The target is the plasmid stabilization protein ParE from Pseudomonadota, a member of a family of bacterial toxins. The site is a mostly helical surface, where hydrophobic side chains lie among charged and polar ones.

The target's sequence is: MSVTVDFTTEAIRDLSAIARYTDDTWGREQAFRYAELLNKRFVDIAEGRLFSKVLFPKYPHVRVCRCEHHYIFFMSPPESRKPVILGVLHERMNLLARLKDRL

The binder is a nanobody, and it starts as: EVQLLESGGGEVQPGGSLRLSCAASGFAVIVSIMSWYRQAPGKQREWVSEISLTGRTTYAESVKGRFTISRDNAKNTLYLQMSSLRAEDTAVYYCAKPTRPTGGKLEYHWGQGTLVTVKP

In silico complex, binder last:
Amino acid sequence: MSVTVDFTTEAIRDLSAIARYTDDTWGREQAFRYAELLNKRFVDIAEGRLFSKVLFPKYPHVRVCRCEHHYIFFMSPPESRKPVILGVLHERMNLLARLKDRL
Amino acid sequence: EVQLLESGGGEVQPGGSLRLSCAASGFAVIVSIMSWYRQAPGKQREWVSEISLTGRTTYAESVKGRFTISRDNAKNTLYLQMSSLRAEDTAVYYCAKPTRPTGGKLEYHWGQGTLVTVKP
Repeated sequence: MSVTVDFTTEAIRDLSAIARYTDDTWGREQAFRYAELLNKRFVDIAEGRLFSKVLFPKYPHVRVCRCEHHYIFFMSPPESRKPVILGVLHERMNLLARLKDRL
Repeated sequence: EVQLLESGGGEVQPGGSLRLSCAASGFAVIVSIMSWYRQAPGKQREWVSEISLTGRTTYAESVKGRFTISRDNAKNTLYLQMSSLRAEDTAVYYCAKPTRPTGGKLEYHWGQGTLVTVKP
């Protein structure tokens, strides 16, 4: 069983921006705690331990779950050992507008 | 579980170069602080380099200008590019991930290490 996930280029950019924002805004210690929460969610996604839902009916293979103030968008191909993280977007963003450019 | 697997060590002549790798599993390196440490025979483990959550890099004075820490987020791998190697760089090199358990003190996950030998 895989205990990790893959990331798209866009998801990596999202995570880099989150790391910068949290470090700048909350300081290094709190940014570290937030990173640990995100890592925990990625492990949960890889192991199928999370409740997730389909937010956009046009994209039924794209699932979403929450980590604090962010939504994590991913797909879990049935034959694959690694889910793919498509994006990590702040709850106040226009989620569909941001994600559509990536689908 | 967190696992860290170092590789890329070996023997090299003074002035030579090596690139160390640390394959990580159980977490994403992009959302973690990552560090390199080293331990020479008979000495205490010493800090070498760190890459922060924002991608900023820092180095021990003894390696500054010769070593470069980096990460490849797609491969979930941490690197240490070493150049202008000297005899005093001979050591077992470890990558490290800090972790803070809820209500606990800062702890580190360590790899098993990879040996770098700079021949006299």

Numbering runs sequentially along each chain and follows no antibody scheme. Every structure and every verdict on binding here comes from computation, and none has been measured. Each step makes one or more swaps in the incumbent, the best design so far, and is judged against it.

Does G26D+L53V favour or disfavour binding to the target?

Prediction: It disfavours binding, and the starting design stays. In the binder, Gly26 of CDR1 grazes the target's Val3 and Val43, while Leu53 of CDR2 rests against Ala31 and Phe32. The variant cannot be placed reliably. A shorter valine may fall short of that patch, but the new charge at 26 could also be responsible.

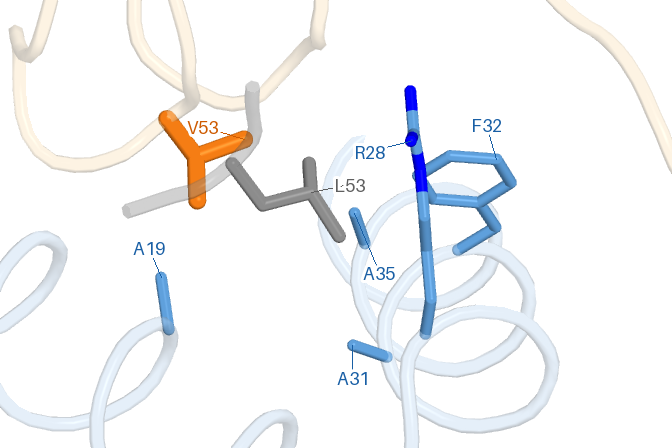
L53V, with the old side chain in gray, the new one in orange, and target residues including Ala31, Phe32 and Ala35 in blue. Throughout, dashed lines are the polar contacts of just the one model drawn; the text follows the consensus of the predictions, so the two can differ.

Does G26S+I33V+T54Y make a better binder, a worse binder, or an equivalent one?

Prediction: A worse binder, so the swaps are dropped. Before the change, Ile33 of CDR1 lies against the target's Arg28 and Phe32, and Thr54 of CDR2 against Arg20 and Asp23. Afterwards no dependable arrangement emerges. Trimming 33, enlarging 54 and losing glycine's flexibility at 26 are all possible causes.

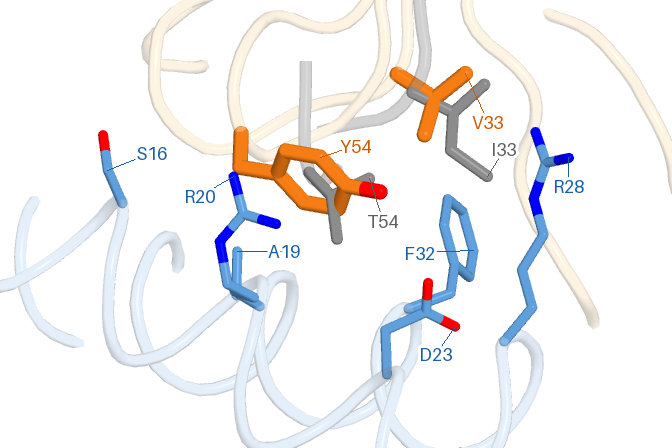
T54Y and I33V near the target's Arg20, Asp23, Arg28 and Phe32.

How does V29L+E107S alter the way the binder recognises the target?

Prediction: Recognition is about the same, and the incumbent stands. Neither position 29 in CDR1 nor 107 in CDR3 keeps up contact with the target, before or after. Elsewhere, the binder's Val31 gains a backbone hydrogen bond to Asn39 and its Leu53 reaches Ala35, while its Phe27 leaves Asn39 and its Ile30 leaves Ile12. These shifts may simply cancel.

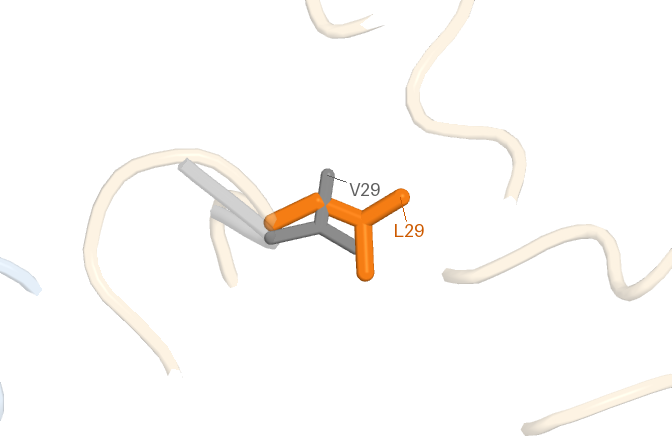
V29L, with no target residue near enough to be drawn.

Does G26W+F27Q strengthen how the binder holds onto the target?

Prediction: No, binding gets weaker, and neither swap is kept. The binder's Phe27 leans on the target's Asn39 in the incumbent, whereas the variant has no trustworthy placement. The bulky tryptophan may not fit where glycine skims Val3 and Val43, or glutamine may be a poor substitute for the neighbouring ring.

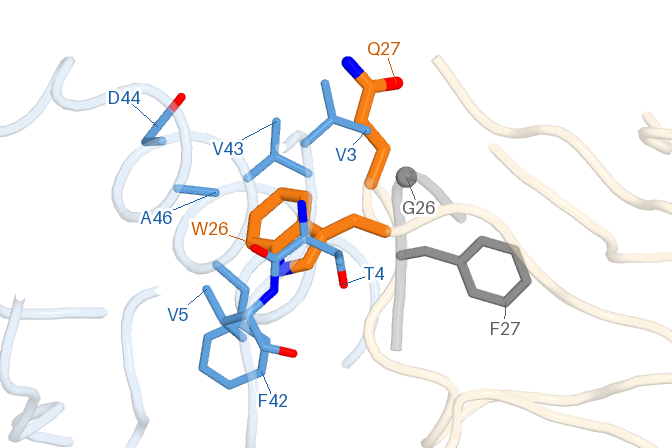
G26W+F27Q laid onto the earlier design's pose, near the target's Val3, Thr4, Phe42 and Val43.

Which label fits V31L+T54V+T99S: beneficial, detrimental, or neutral?

Prediction: Beneficial, and this becomes the incumbent. In CDR1, Val31 meets the target's Leu15, Ala35 and Asn39. Leucine keeps these, extends to Leu38 and Phe42, and makes a backbone hydrogen bond to Asn39. The binder's Val54 sits against Arg20 and Asp23 as threonine does, and Ser99 of CDR3 still only brushes Phe32 and Glu36. The binder's Arg100 gains a backbone hydrogen bond to Glu36, while its Ile30 loses Ile12. Fuller hydrophobic packing at 31 is a plausible reason, though this step cannot separate the swaps.

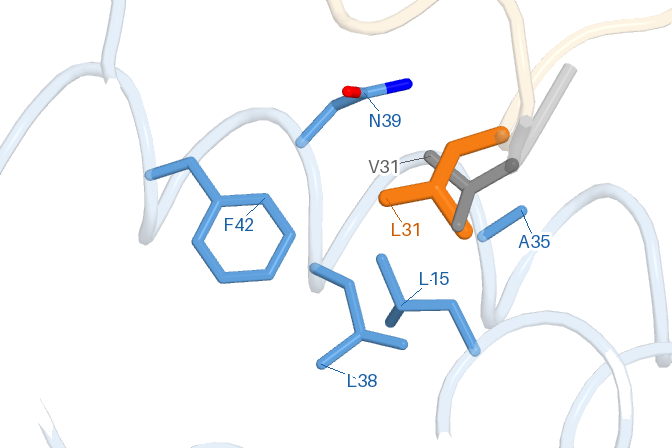
V31L among the target's Leu15, Ala35, Leu38, Asn39 and Phe42.

Can you tell whether L53Y+V54P+R100A damages the interface?

Prediction: Yes, binding likely suffers badly, and the incumbent stays. Its Leu53 covers the target's Ala31, Phe32 and Ala35, its Val54 meets Arg20 and Asp23, and its Arg100 forms a salt bridge with Glu29 besides the bond to Glu36. The variant finds no convincing fit. Tyrosine could crowd the patch, proline could distort CDR2, and alanine cannot pair with a charge.

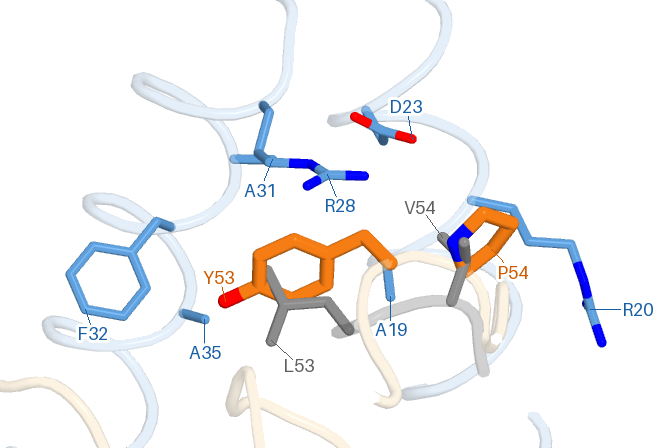
L53Y and V54P beside the target's Arg20, Asp23, Ala31, Phe32 and Ala35.

Would you say R56Y+P98F favours or disfavours binding?

Prediction: It strongly disfavours binding and is set aside. Arg56 of CDR2 forms a salt bridge with the target's Asp23, and Pro98 of CDR3 lightly touches Phe32 and Glu36. With aromatic rings at both positions, the binder's placement is uncertain, so the lost charge and the added bulk both remain suspects.

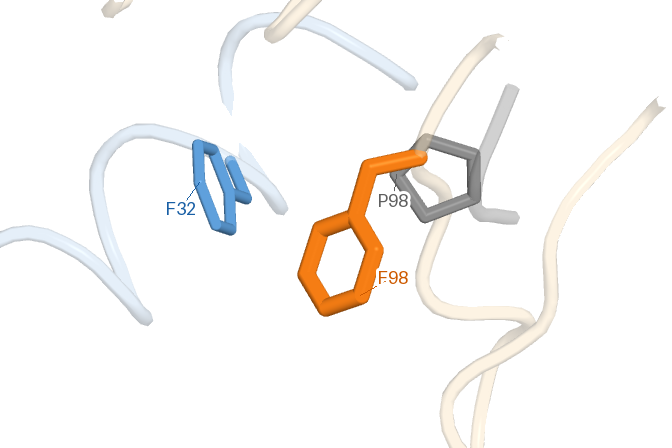
P98F beside the target's Phe32.

How would you rate L31H: better binder, worse binder, or equivalent?

Prediction: A far worse binder, so leucine stays. The binder's Leu31 nestles among the target's Leu15, Ala35, Leu38, Asn39 and Phe42, and histidine yields no reliable complex. A polar ring is probably ill suited to this largely hydrophobic pocket, where its nitrogens would give up water and find few partners.

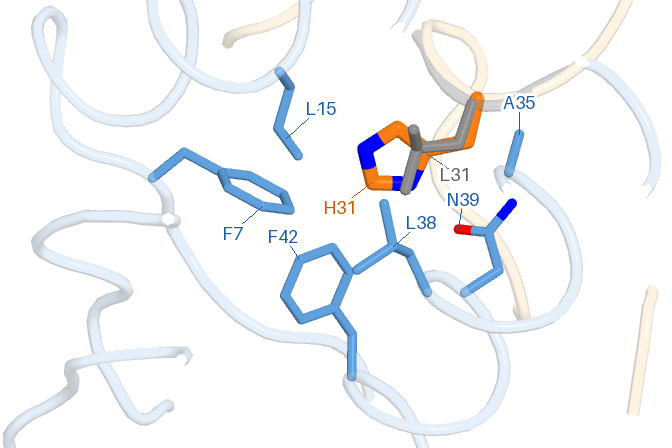
L31H laid onto the earlier design's pose, among the target's Leu15, Ala35, Leu38, Asn39 and Phe42.

What does L31V do to the binder's recognition of the target?

Prediction: Recognition worsens, and the incumbent is retained. This reversal leaves the binder's Val54 and Ser99 in place, so it isolates a contribution from leucine, plausibly its longer reach toward the target's Leu38 and Phe42. The variant cannot be positioned with confidence, which the contacts do not fully explain, since the starting design also has valine here.

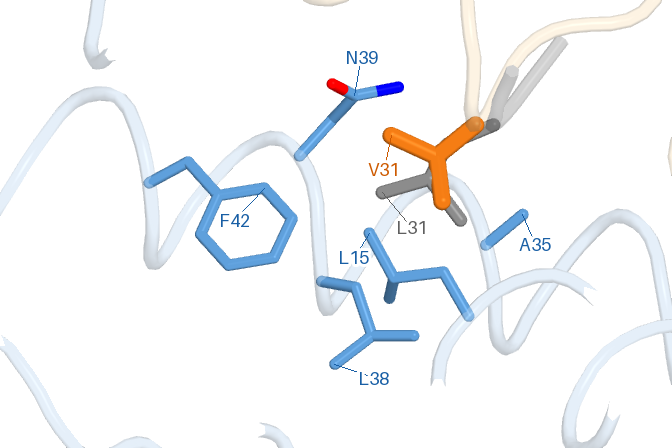
L31V with the target's Leu15, Ala35, Leu38, Asn39 and Phe42.

Does F27Y tighten the binder's hold on the target?

Prediction: No, binding gets weaker, and phenylalanine remains. The incumbent's Phe27 makes only glancing contact with the target's Asn39, yet adding a hydroxyl leaves no dependable binding geometry. So light a contact does not explain the result.

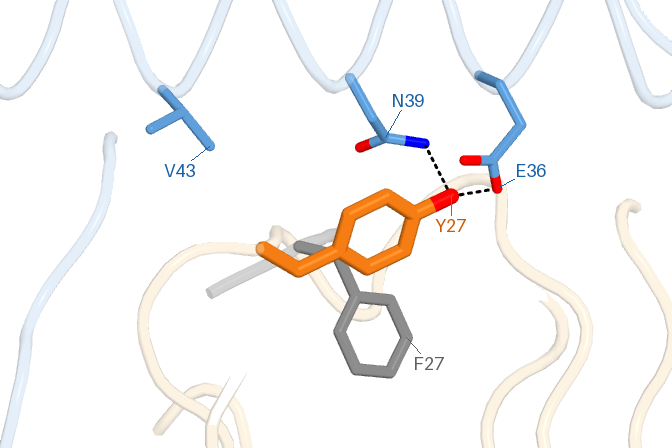
F27Y near the target's Glu36, Asn39 and Val43.

Is V54W best called beneficial, detrimental, or neutral?

Prediction: Detrimental, so valine is kept. Tryptophan preserves the contacts with the target's Arg20 and Asp23 and even adds a hydrogen bond to Asp23. However, the binder's Arg100 loses its backbone bond to Glu36. Accommodating the large ring in CDR2 may disturb CDR3, so a local gain needs weighing against the whole interface.

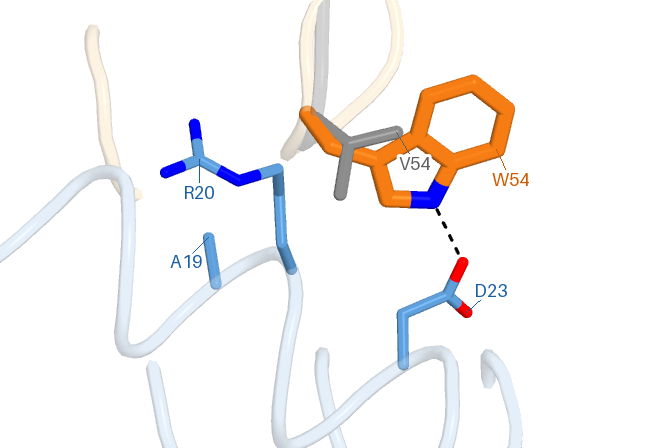
V54W beside the target's Ala19, Arg20 and Asp23.

Would you expect P98L to damage the interface?

Prediction: No, it likely benefits binding, and it gives a new incumbent. Where proline only skims the target's Phe32 and Glu36, leucine settles against the Phe32 ring. The binder's Pro101 joins it there, and its Thr102 touches and hydrogen bonds to Glu29, although Arg100 loses its backbone bond to Glu36. Leucine probably offers the ring more hydrophobic surface while freeing CDR3 from proline's constraint.

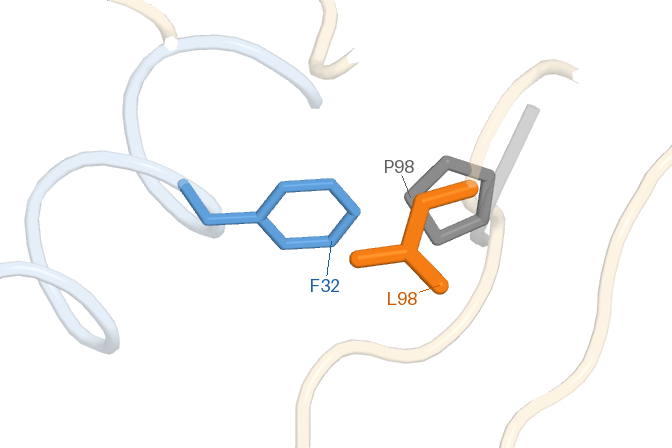
P98L next to the target's Phe32.

Is binding favoured or disfavoured by I30L+L98Y?

Prediction: It is disfavoured, and the incumbent holds. In that design, Ile30 of CDR1 contacts the target's Ile12, Leu15 and Ser16, and leucine gives up Ser16. The binder's Tyr98 merely grazes Phe32 and Glu36, and the contacts of its Pro101 and Thr102 disappear, though its Arg100 gains a salt bridge with Glu29. Looser packing around Phe32 is a reasonable explanation, but either swap may contribute.

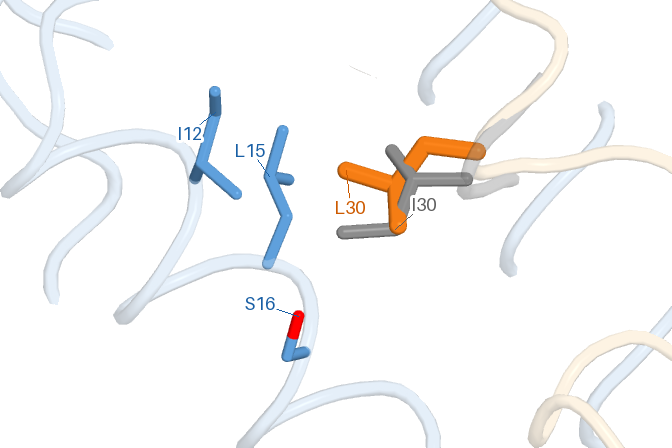
I30L beside the target's Ile12, Leu15 and Ser16.

Is the binder better, worse, or equivalent with F27L+L31K+L53I?

Prediction: Far worse, and nothing is carried forward. No credible complex remains to compare. Lysine would bring a charge into the pocket lined by the target's Leu15, Leu38 and Phe42, a likely cost given the histidine result. Still, the binder also loses the Phe27 ring that brushes Thr4 and Asn39, and changes the branching of the side chain over the target's Ala31, Phe32 and Ala35.

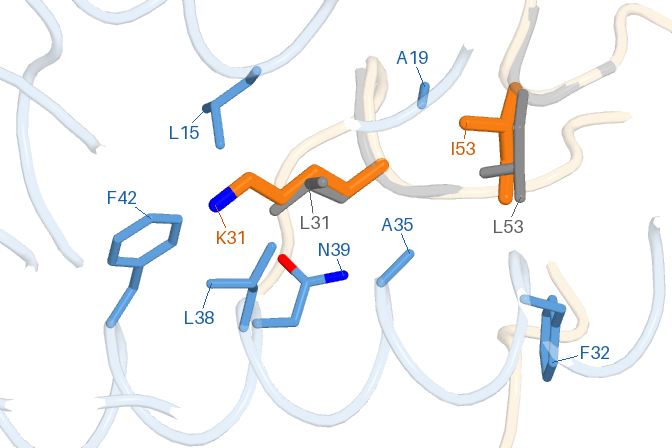
L31K and L53I laid onto the earlier design's pose, near the target's Leu15, Phe32, Ala35, Leu38 and Phe42.

How does I30V+S32G change recognition of the target?

Prediction: Recognition improves, and both swaps enter the incumbent. The binder's Val30 keeps the target's Leu15 and Ser16 but gives up Ile12. Its Ser32 faintly touches Glu36 and Asn39, whereas glycine has no lasting contact, and its Leu31 loses Phe42. These losses do not account for the gain. Smaller residues flanking Leu31 might let CDR1 sit with less strain, but that is conjecture.

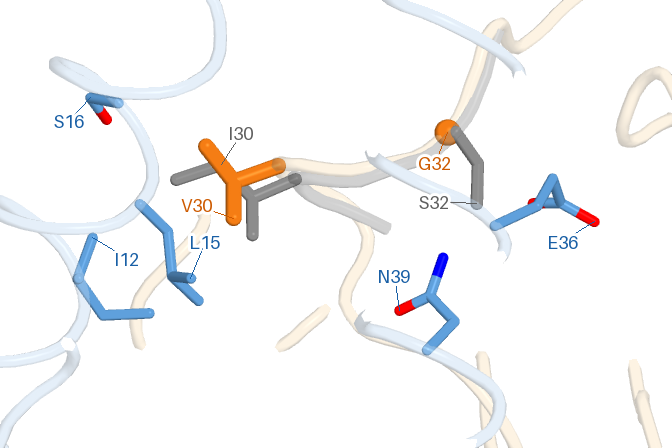
I30V+S32G with the target's Ile12, Leu15, Ser16, Glu36 and Asn39.

Does T102E give the binder a stronger grip on the target?

Prediction: No, binding stays roughly where it is, and threonine is retained. The binder's Thr102 touches and hydrogen bonds to the target's Glu29, while glutamate makes no steady contact, perhaps because like charges repel. CDR3 appears to compensate: Arg100 regains its backbone bond to Glu36, and Leu106 replaces Pro101 against the target's Phe32.

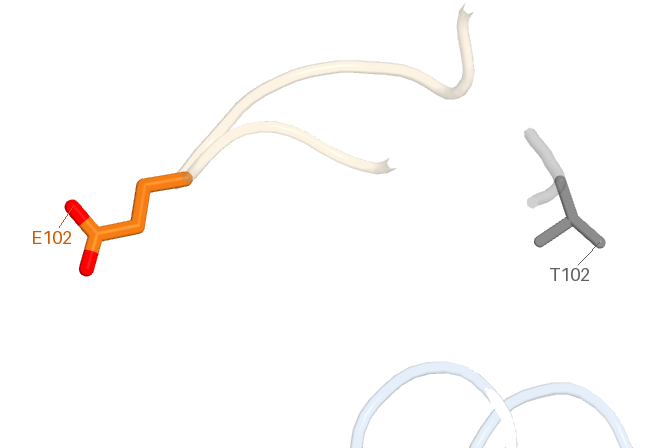
T102E, with the old binder laid onto the new pose and no target residue close enough to be drawn.

Which would you choose for F27W+E50L+L53F: beneficial, detrimental, or neutral?

Prediction: Severely detrimental, so the incumbent stays. Glu50 of CDR2 forms a salt bridge with the target's Arg28, which leucine cannot make. The other swaps enlarge the side chains that meet the target's Asn39 and its patch of Ala31, Phe32 and Ala35. Without a reliable placement, lost charge pairing cannot be told apart from crowding.

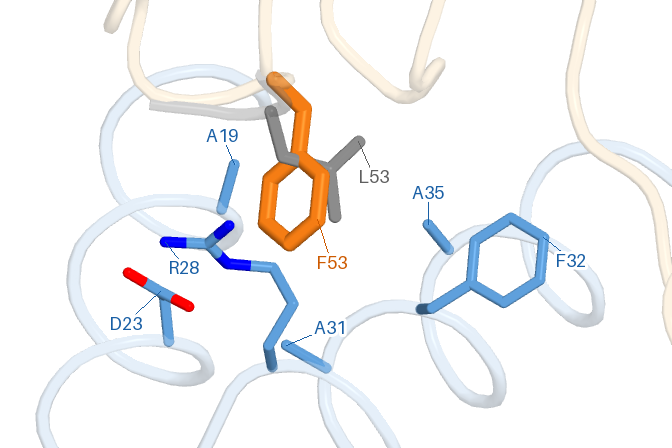
L53F near the target's Arg28, Ala31, Phe32 and Ala35.

The best design overall carries I30V+V31L+S32G+T54V+P98L+T99S. It is predicted to bind far better than the start, and its interface is modelled with confidence.

Its sequence is: EVQLLESGGGEVQPGGSLRLSCAASGFAVVLGIMSWYRQAPGKQREWVSEISLVGRTTYAESVKGRFTISRDNAKNTLYLQMSSLRAEDTAVYYCAKLSRPTGGKLEYHWGQGTLVTVKP

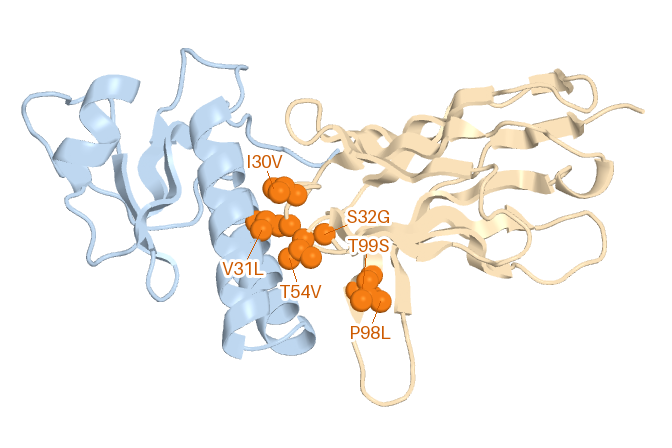
The whole final complex, with the target in pale blue, the binder in pale orange, and side chains that differ from the start as orange spheres.

What, then, does this target want from a binder? The predictions favour medium-sized aliphatic side chains at its hydrophobic patches. The clearest cases, each isolated by a single swap, are leucine at binder position 31, among the target's Leu15, Ala35 and Leu38, and leucine at 98, against Phe32. The binder's Ile33, Leu53 and Pro101 gather around that same ring. Valine at 30 and glycine at 32 are favoured as a pair.

Around this core, the favoured binder keeps Phe27 against Asn39, Ala28 against Phe7, Val54 against Arg20 and Asp23, and framework Asn73 against Ile12. Backbone hydrogen bonds tie its Ala28 and Leu31 to the target's Asn39, while its Glu50 and Lys97 pair with Arg28 and Glu36 respectively. The bond from its Thr102 to Glu29 appears replaceable.

The predictions argue against histidine or the shorter valine at binder position 31, tyrosine at 27 and tryptophan at 54. They also discourage a charge at 31, aromatic rings at 98, and replacing Gly26, Glu50 or Leu53, though less certainly, because those swaps appear only in combination with others.